Fitting a nanobody to a DUF2249 domain

How does a binder grip a surface that offers so few large side chains? This site on a DUF2249 domain-containing protein from Actinomycetaceae centres on a helix rich in alanine and glycine, bordered by hydrophobic and acidic residues.

Target sequence: MSHECQCNNDDTVEETLDVLEIPHTVRHAAILGALAALPVNGSLLLKAPHMPNPLLSEVKDLEGEFNHEVVKDGPEHWLVRLRRAA

Starting nanobody: EVQLVESGGGLVQAGGSLRLSCAASGFTVKINPMTWYRQAPGKEREWVAAIFPGNMRLYADSVKGRFTISRDNSKNTVYLQMNSLKPEDTAVYYCNVVRFDDSGKLRHYWGQGTQVTVSS

Computed backbone of the complex, before any changes:
Amino acid sequence: MSHECQCNNDDTVEETLDVLEIPHTVRHAAILGALAALPVNGSLLLKAPHMPNPLLSEVKDLEGEFNHEVVKDGPEHWLVRLRRAA
Amino acid sequence: EVQLVESGGGLVQAGGSLRLSCAASGFTVKINPMTWYRQAPGKEREWVAAIFPGNMRLYADSVKGRFTISRDNSKNTVYLQMNSLKPEDTAVYYCNVVRFDDSGKLRHYWGQGTQVTVSS
């Protein structure tokens, strides 16, 4: 584990979930489970090699209310913040 | 069969430390979101910390900097290291996993809880 010294930053470093670190066969289930485990007003930053439109469609089926924001729109990767509103 | 068994709770003085364990069976902690919740008497259950695939971790603001969630995949166990404990940390602590059930729906599964009591 490489250690970068940013420990004095008062801003919370937003945790990033890199989809490529999750085995492909369980990737969508694991991400949907992670969203369902978020508290209300909690968020996670999803890192993906493409815009994750199929996953975003599946998020609509989760209990609760979620929204998303595209933080980085390619071209190397996408960063999409998913936030639990309810 | 999903089972979660919490342990490691007890009575501790303010400023002290405790380490909670959650032994899991029926699934692997490596690829499932694992969460600690707590519930004080007469209060709503409160989300505390979670660990996700890829070791992404989230903490409630009230415990950030004092609590650390971790896991040992070889023992299929999740831990909550609690330092600098305060009386307001007094609660029953529950381990939780979110998984698809047999009908294809996401469900929360809970352990029985372990009591943490922090005296002033």

The structures and outcomes described here come from a computational model, so they are plausible but unmeasured. Numbering runs sequentially along each chain, without an antibody scheme. Every substitution is in the nanobody, and each mutant is compared with the parent sequence, meaning the best design so far.

Is the CDR2 mutant G54I a tighter or a looser binder than the parent sequence? Prediction: much looser. Gly54 only grazes target Glu21, and with isoleucine the model finds no reliable binding arrangement. A side chain that branches next to the backbone may restrict this loop's shape.

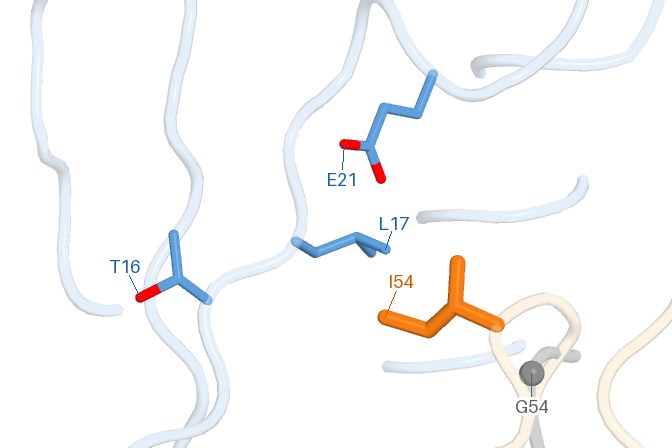
G54I is shown with target Thr16, Leu17 and Glu21, with the old side chain gray, the new one orange and the target blue. The close-ups each come from a single predicted structure, whose polar contacts are dashed; the text counts only contacts that most of the models share.

If G54T were built, would it beat the parent sequence? Prediction: probably not; it would fall far short. The light touch on target Glu21 again gives way to an uncertain complex. Threonine is smaller and more polar than isoleucine but shares its beta branching, which suggests that shape is the trouble.

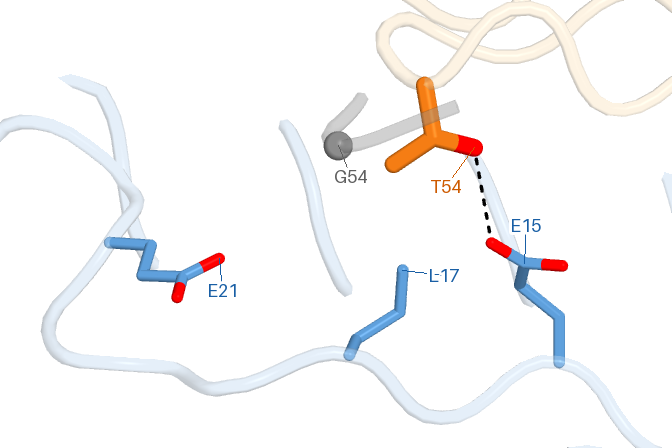
G54T is shown with target Glu15, Leu17 and Glu21.

What should we expect from L58Q in CDR2? Prediction: greatly improved binding. Leu58 merely brushes target Leu38 and Ser43, whereas Gln58 hydrogen-bonds to the backbone of that serine, in a strand. An amide apparently suits this backbone better than a loosely packed hydrocarbon. L58Q joins the parent sequence.

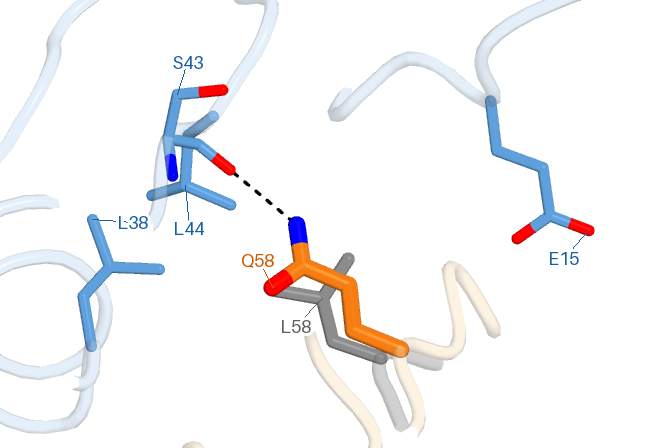
L58Q is shown with target Leu38, Ser43 and Leu44.

Does L106R in CDR3 undermine what the parent sequence does well? Prediction: yes, severely. Leu106 rests against Leu32 and Gly33 of the target helix, and the arginine mutant cannot be placed with confidence. Bringing a charge to this nonpolar patch is probably costly.

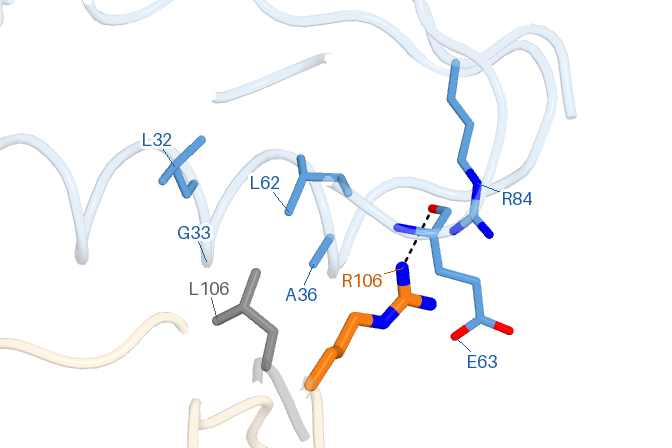
L106R is shown with target Leu32, Gly33, Glu63 and Arg84.

Do F100W and L106V together, both in CDR3, make binding tighter or looser? Prediction: looser. Phe100 lies against target Ala29 and Leu32, while tryptophan meets Ala29 and Ala30. Valine trades leucine's hold on target Leu32 and Gly33 for Ala36. Both positions thus let go of target Leu32, which may explain the decline, though neither substitution can be blamed alone.

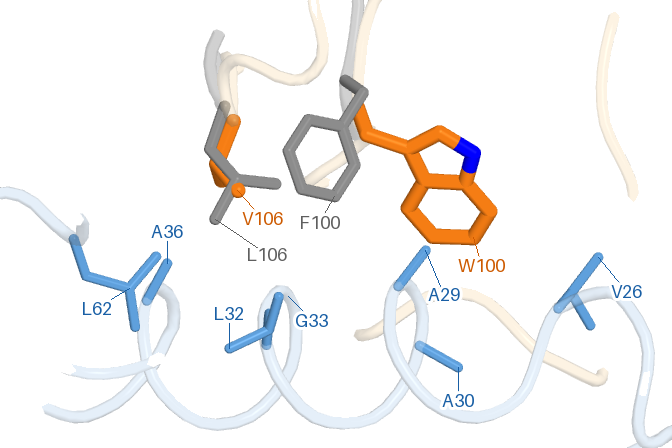
F100W and L106V are shown with target Ala29, Ala30, Leu32 and Ala36.

Would a mutant with P33K in CDR1 and N55R in CDR2 outdo the parent sequence? Prediction: probably not; it would trail badly. Pro33 sits against target Gly33, Ala34 and Ala37, while Asn55 skims target Glu15. No convincing complex emerges for the mutant. Lysine may be too long to fit against the helix, although arginine could contribute.

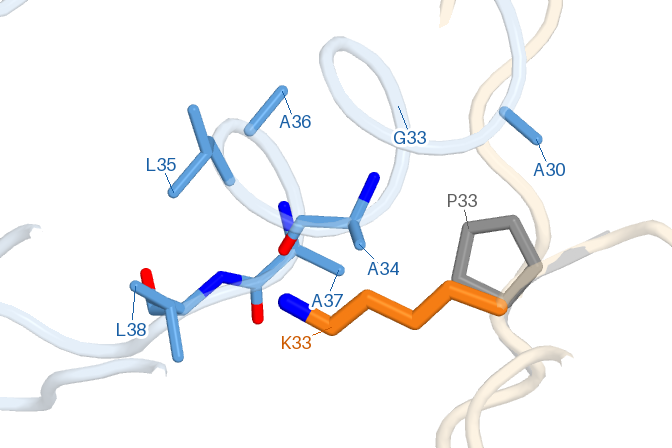
P33K, laid onto the earlier design's pose, is shown with target Gly33, Ala34 and Ala37.

What is the likely outcome of pairing V98Y with L106F in CDR3? Prediction: greatly impaired binding. Val98 covers target Ala36 and Ala37, and Leu106 covers target Leu32 and Gly33. With two aromatic rings in their place, the model settles on no dependable fit, perhaps because together they crowd the helix.

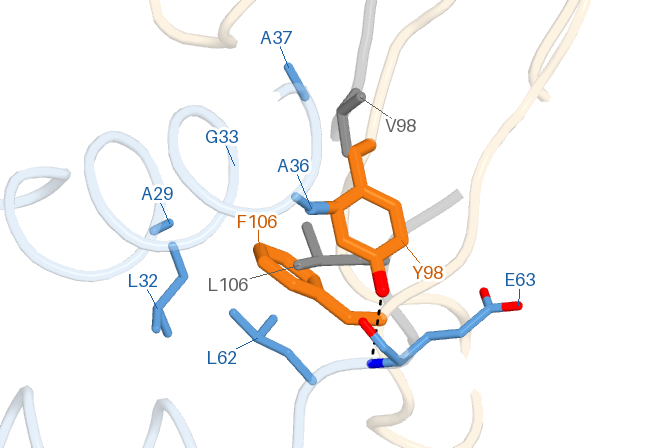
V98Y and L106F are shown with target Leu32, Gly33, Ala36 and Ala37.

Does combining F100W with L106M undercut the parent sequence? Prediction: yes, it weakens binding. Tryptophan keeps phenylalanine's contacts with target Ala29 and Leu32. Methionine keeps leucine's with target Leu32 and Gly33, and adds Ala36 and Leu62. These contacts do not explain the loss. F100W is a suspect, appearing in both weakened tryptophan mutants, but it is not tested alone.

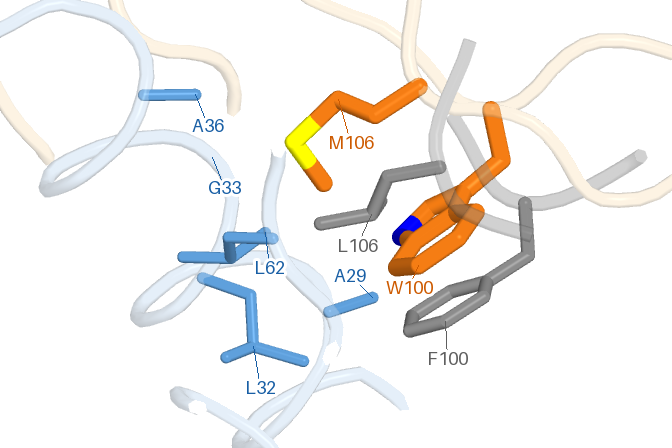
F100W and L106M are shown with target Ala29, Leu32, Ala36 and Leu62.

Is binding tighter or looser with T35S in CDR1 and F52L in CDR2? Prediction: much looser. Thr35 hardly reaches target Ala37, but Phe52 presses against target Ala34 and Leu44. The mutant's placement is uncertain. Losing the broad aromatic ring seems the likelier cause, though the two effects cannot be separated.

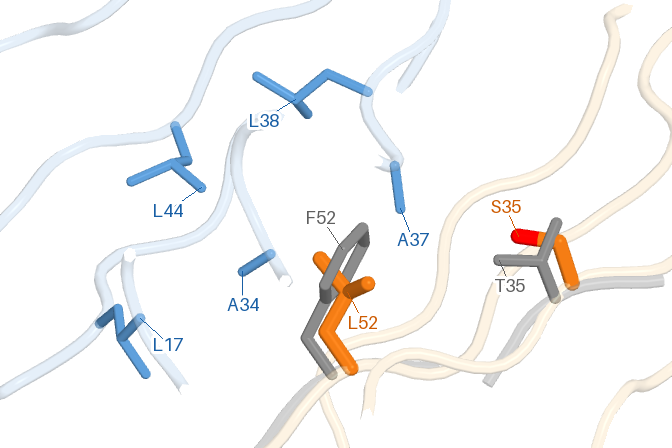
T35S and F52L are shown with target Ala34, Ala37 and Leu44.

If I31Y in CDR1 and V98P in CDR3 were built together, would they beat the parent sequence? Prediction: most likely yes, by a wide margin. Ile31 meets only target Val26, whereas Tyr31 spreads across target Ile22, Pro23 and Val26. Pro98 retains valine's contacts with target Ala36 and Ala37 and adds Gly33.

Elsewhere, nanobody His108 gains contact with target Ala36, nanobody Arg57 loses a backbone hydrogen bond with target Glu15, and Leu106 leaves target Gly33. The ring's wider coverage of a hydrophobic loop plausibly helps, but the credit belongs to the pair. Both substitutions are carried forward.

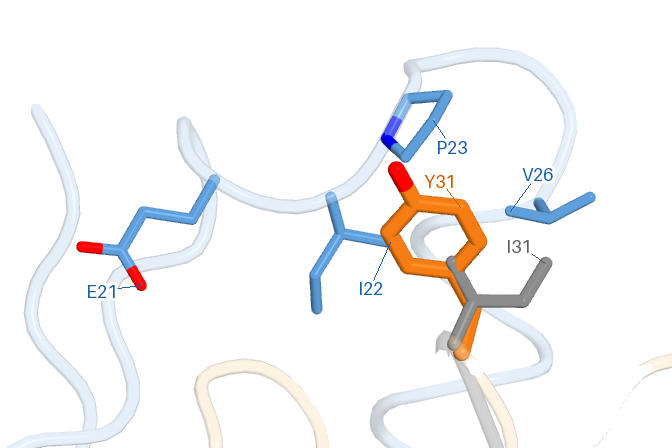
I31Y is shown with target Ile22, Pro23 and Val26.

How should P33A compare with the parent sequence? Prediction: improved binding. Proline contacts target Gly33, Ala34 and Ala37, and alanine keeps only Ala34. Contacts alone do not account for the gain, but a smaller, less constrained residue may let CDR1 settle against the helix. P33A is kept.

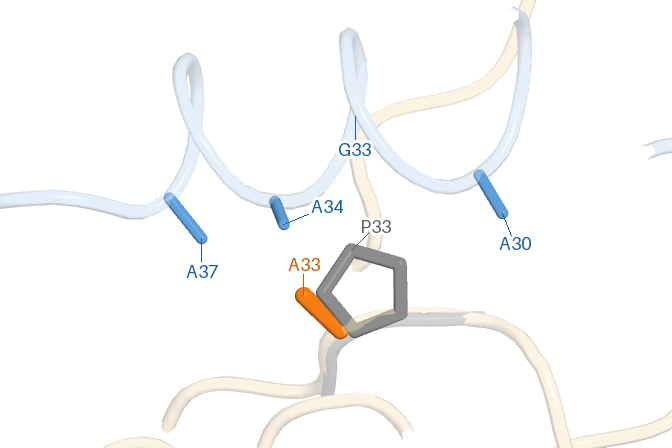
P33A is shown with target Gly33, Ala34 and Ala37.

Does G54L undermine the parent sequence? Prediction: no, it keeps pace. Where glycine grazes target Glu21, leucine lies against target Leu17, Glu21 and Ile22. Nanobody Pro53 gains target Ala30, while nanobody Met56 loses target Leu44. Leucine branches farther from the backbone than isoleucine or threonine, which may explain its acceptance, although the parent sequence has also changed. With no net gain, Gly54 stays.

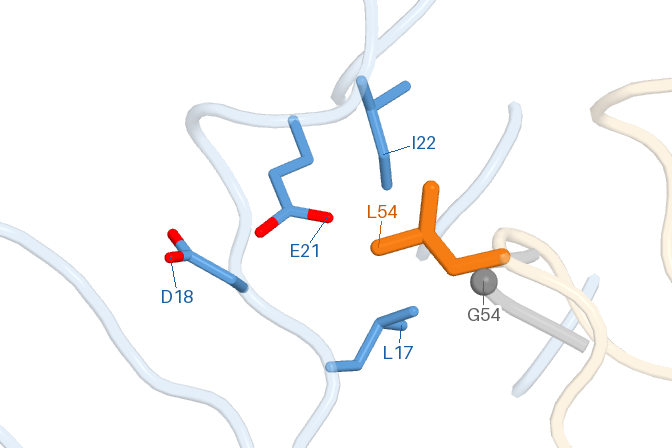
G54L is shown with target Leu17, Glu21 and Ile22.

Is the A33L mutant a tighter or a looser binder? Prediction: much looser. Ala33 nestles against target Ala34, and leucine leaves the model without a trustworthy complex. Together with the lysine and alanine results, this suggests there is room only for a small side chain.

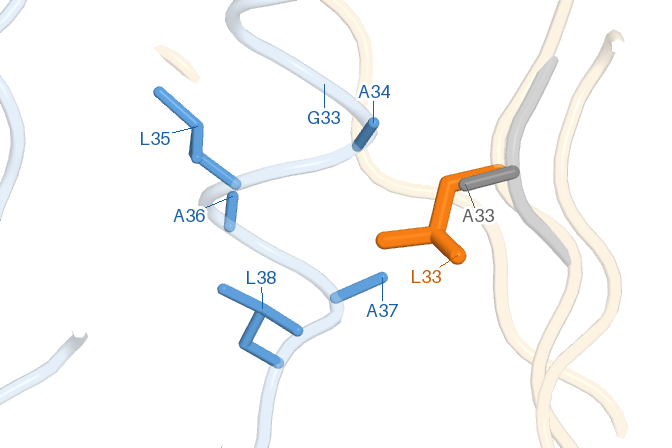
A33L, laid onto the earlier design's pose, is shown with target Gly33, Ala34 and Ala37.

Would L106R, made in the present parent sequence, come out ahead? Prediction: probably not; it would fall short. Leu106 now touches target Leu32 and Ala36, while arginine instead forms a salt bridge with target Glu63. Nanobody Phe100 swaps target Ala29 for Leu62, and nanobody His108 loses target Ala36. The charge pair apparently does not repay the lost packing on the helix.

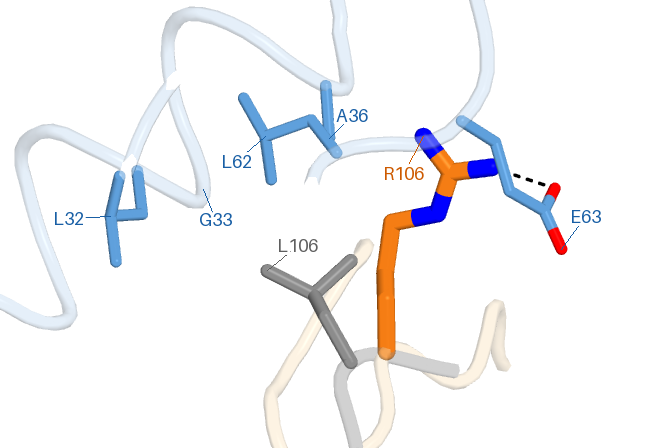
L106R is shown with target Leu32, Ala36 and Glu63.

What should we expect from V29I with Y31F in CDR1? Prediction: comparable binding. Neither valine nor isoleucine at nanobody position 29 makes lasting contact, and Phe31 covers target Ile22, Pro23 and Val26 just as tyrosine does. The ring seems to matter more than its hydroxyl. Neither substitution is kept.

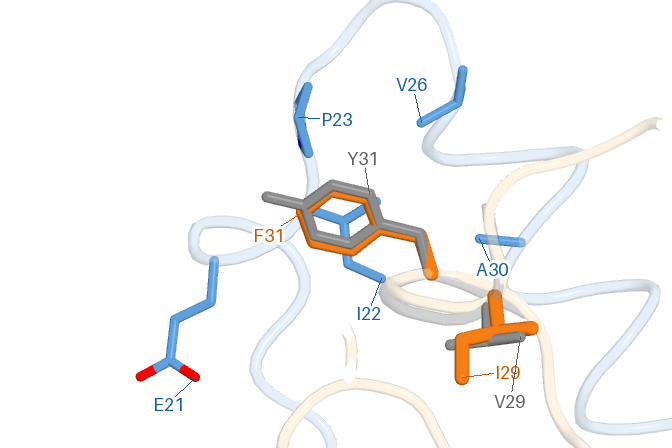
V29I and Y31F are shown with target Ile22, Pro23 and Val26.

Does P98A erode what the parent sequence does well? Prediction: no, it holds level. Proline fits against target Gly33, Ala36 and Ala37, while alanine only brushes the first two. Proline's ring therefore seems dispensable here, but alanine offers no advantage and Pro98 remains.

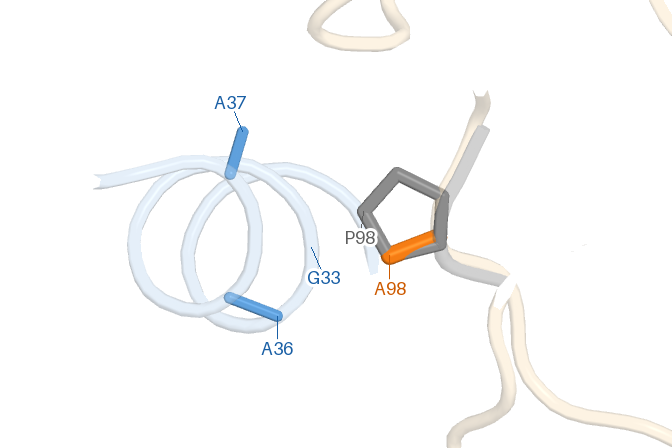
P98A is shown with target Gly33, Ala36 and Ala37.

The best design overall carries I31Y, P33A, L58Q and V98P. Its interface is modelled with confidence, and it is predicted to bind far better than the starting nanobody.

Final sequence: EVQLVESGGGLVQAGGSLRLSCAASGFTVKYNAMTWYRQAPGKEREWVAAIFPGNMRQYADSVKGRFTISRDNSKNTVYLQMNSLKPEDTAVYYCNVPRFDDSGKLRHYWGQGTQVTVSS

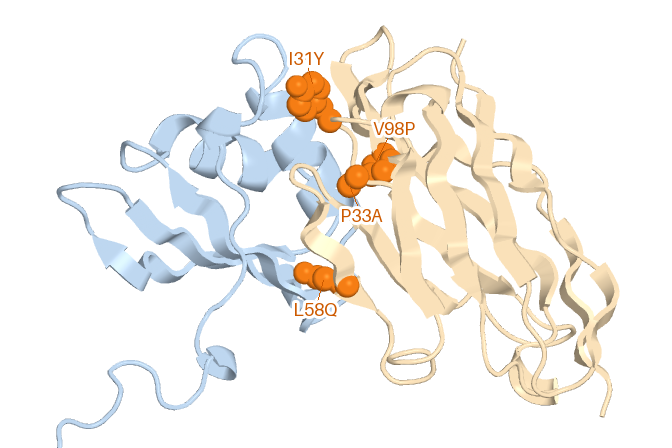
The whole final complex shows the target in pale blue and the nanobody in pale orange, with side chains that differ from the start as orange spheres.

For this target, the predictions favor close nonpolar packing supported by hydrogen bonds to its backbone. In the nanobody, that means an aromatic ring at position 31 over the hydrophobic loop, alanine at 33 and a compact residue at 98 against the helix, and glutamine at 58 to reach target Ser43. They also favor keeping Phe52, Phe100 and Leu106, although the phenylalanines are changed only in double mutants. Nanobody Pro53, Met56 and His108 add packing, and framework Trp47 bonds to the backbone of target Ala37, but none of these is varied. The predictions argue against long side chains at 33, beta branching at 54, paired aromatics at 98 and 106, and trading the hydrophobic contacts at 106 for a salt bridge.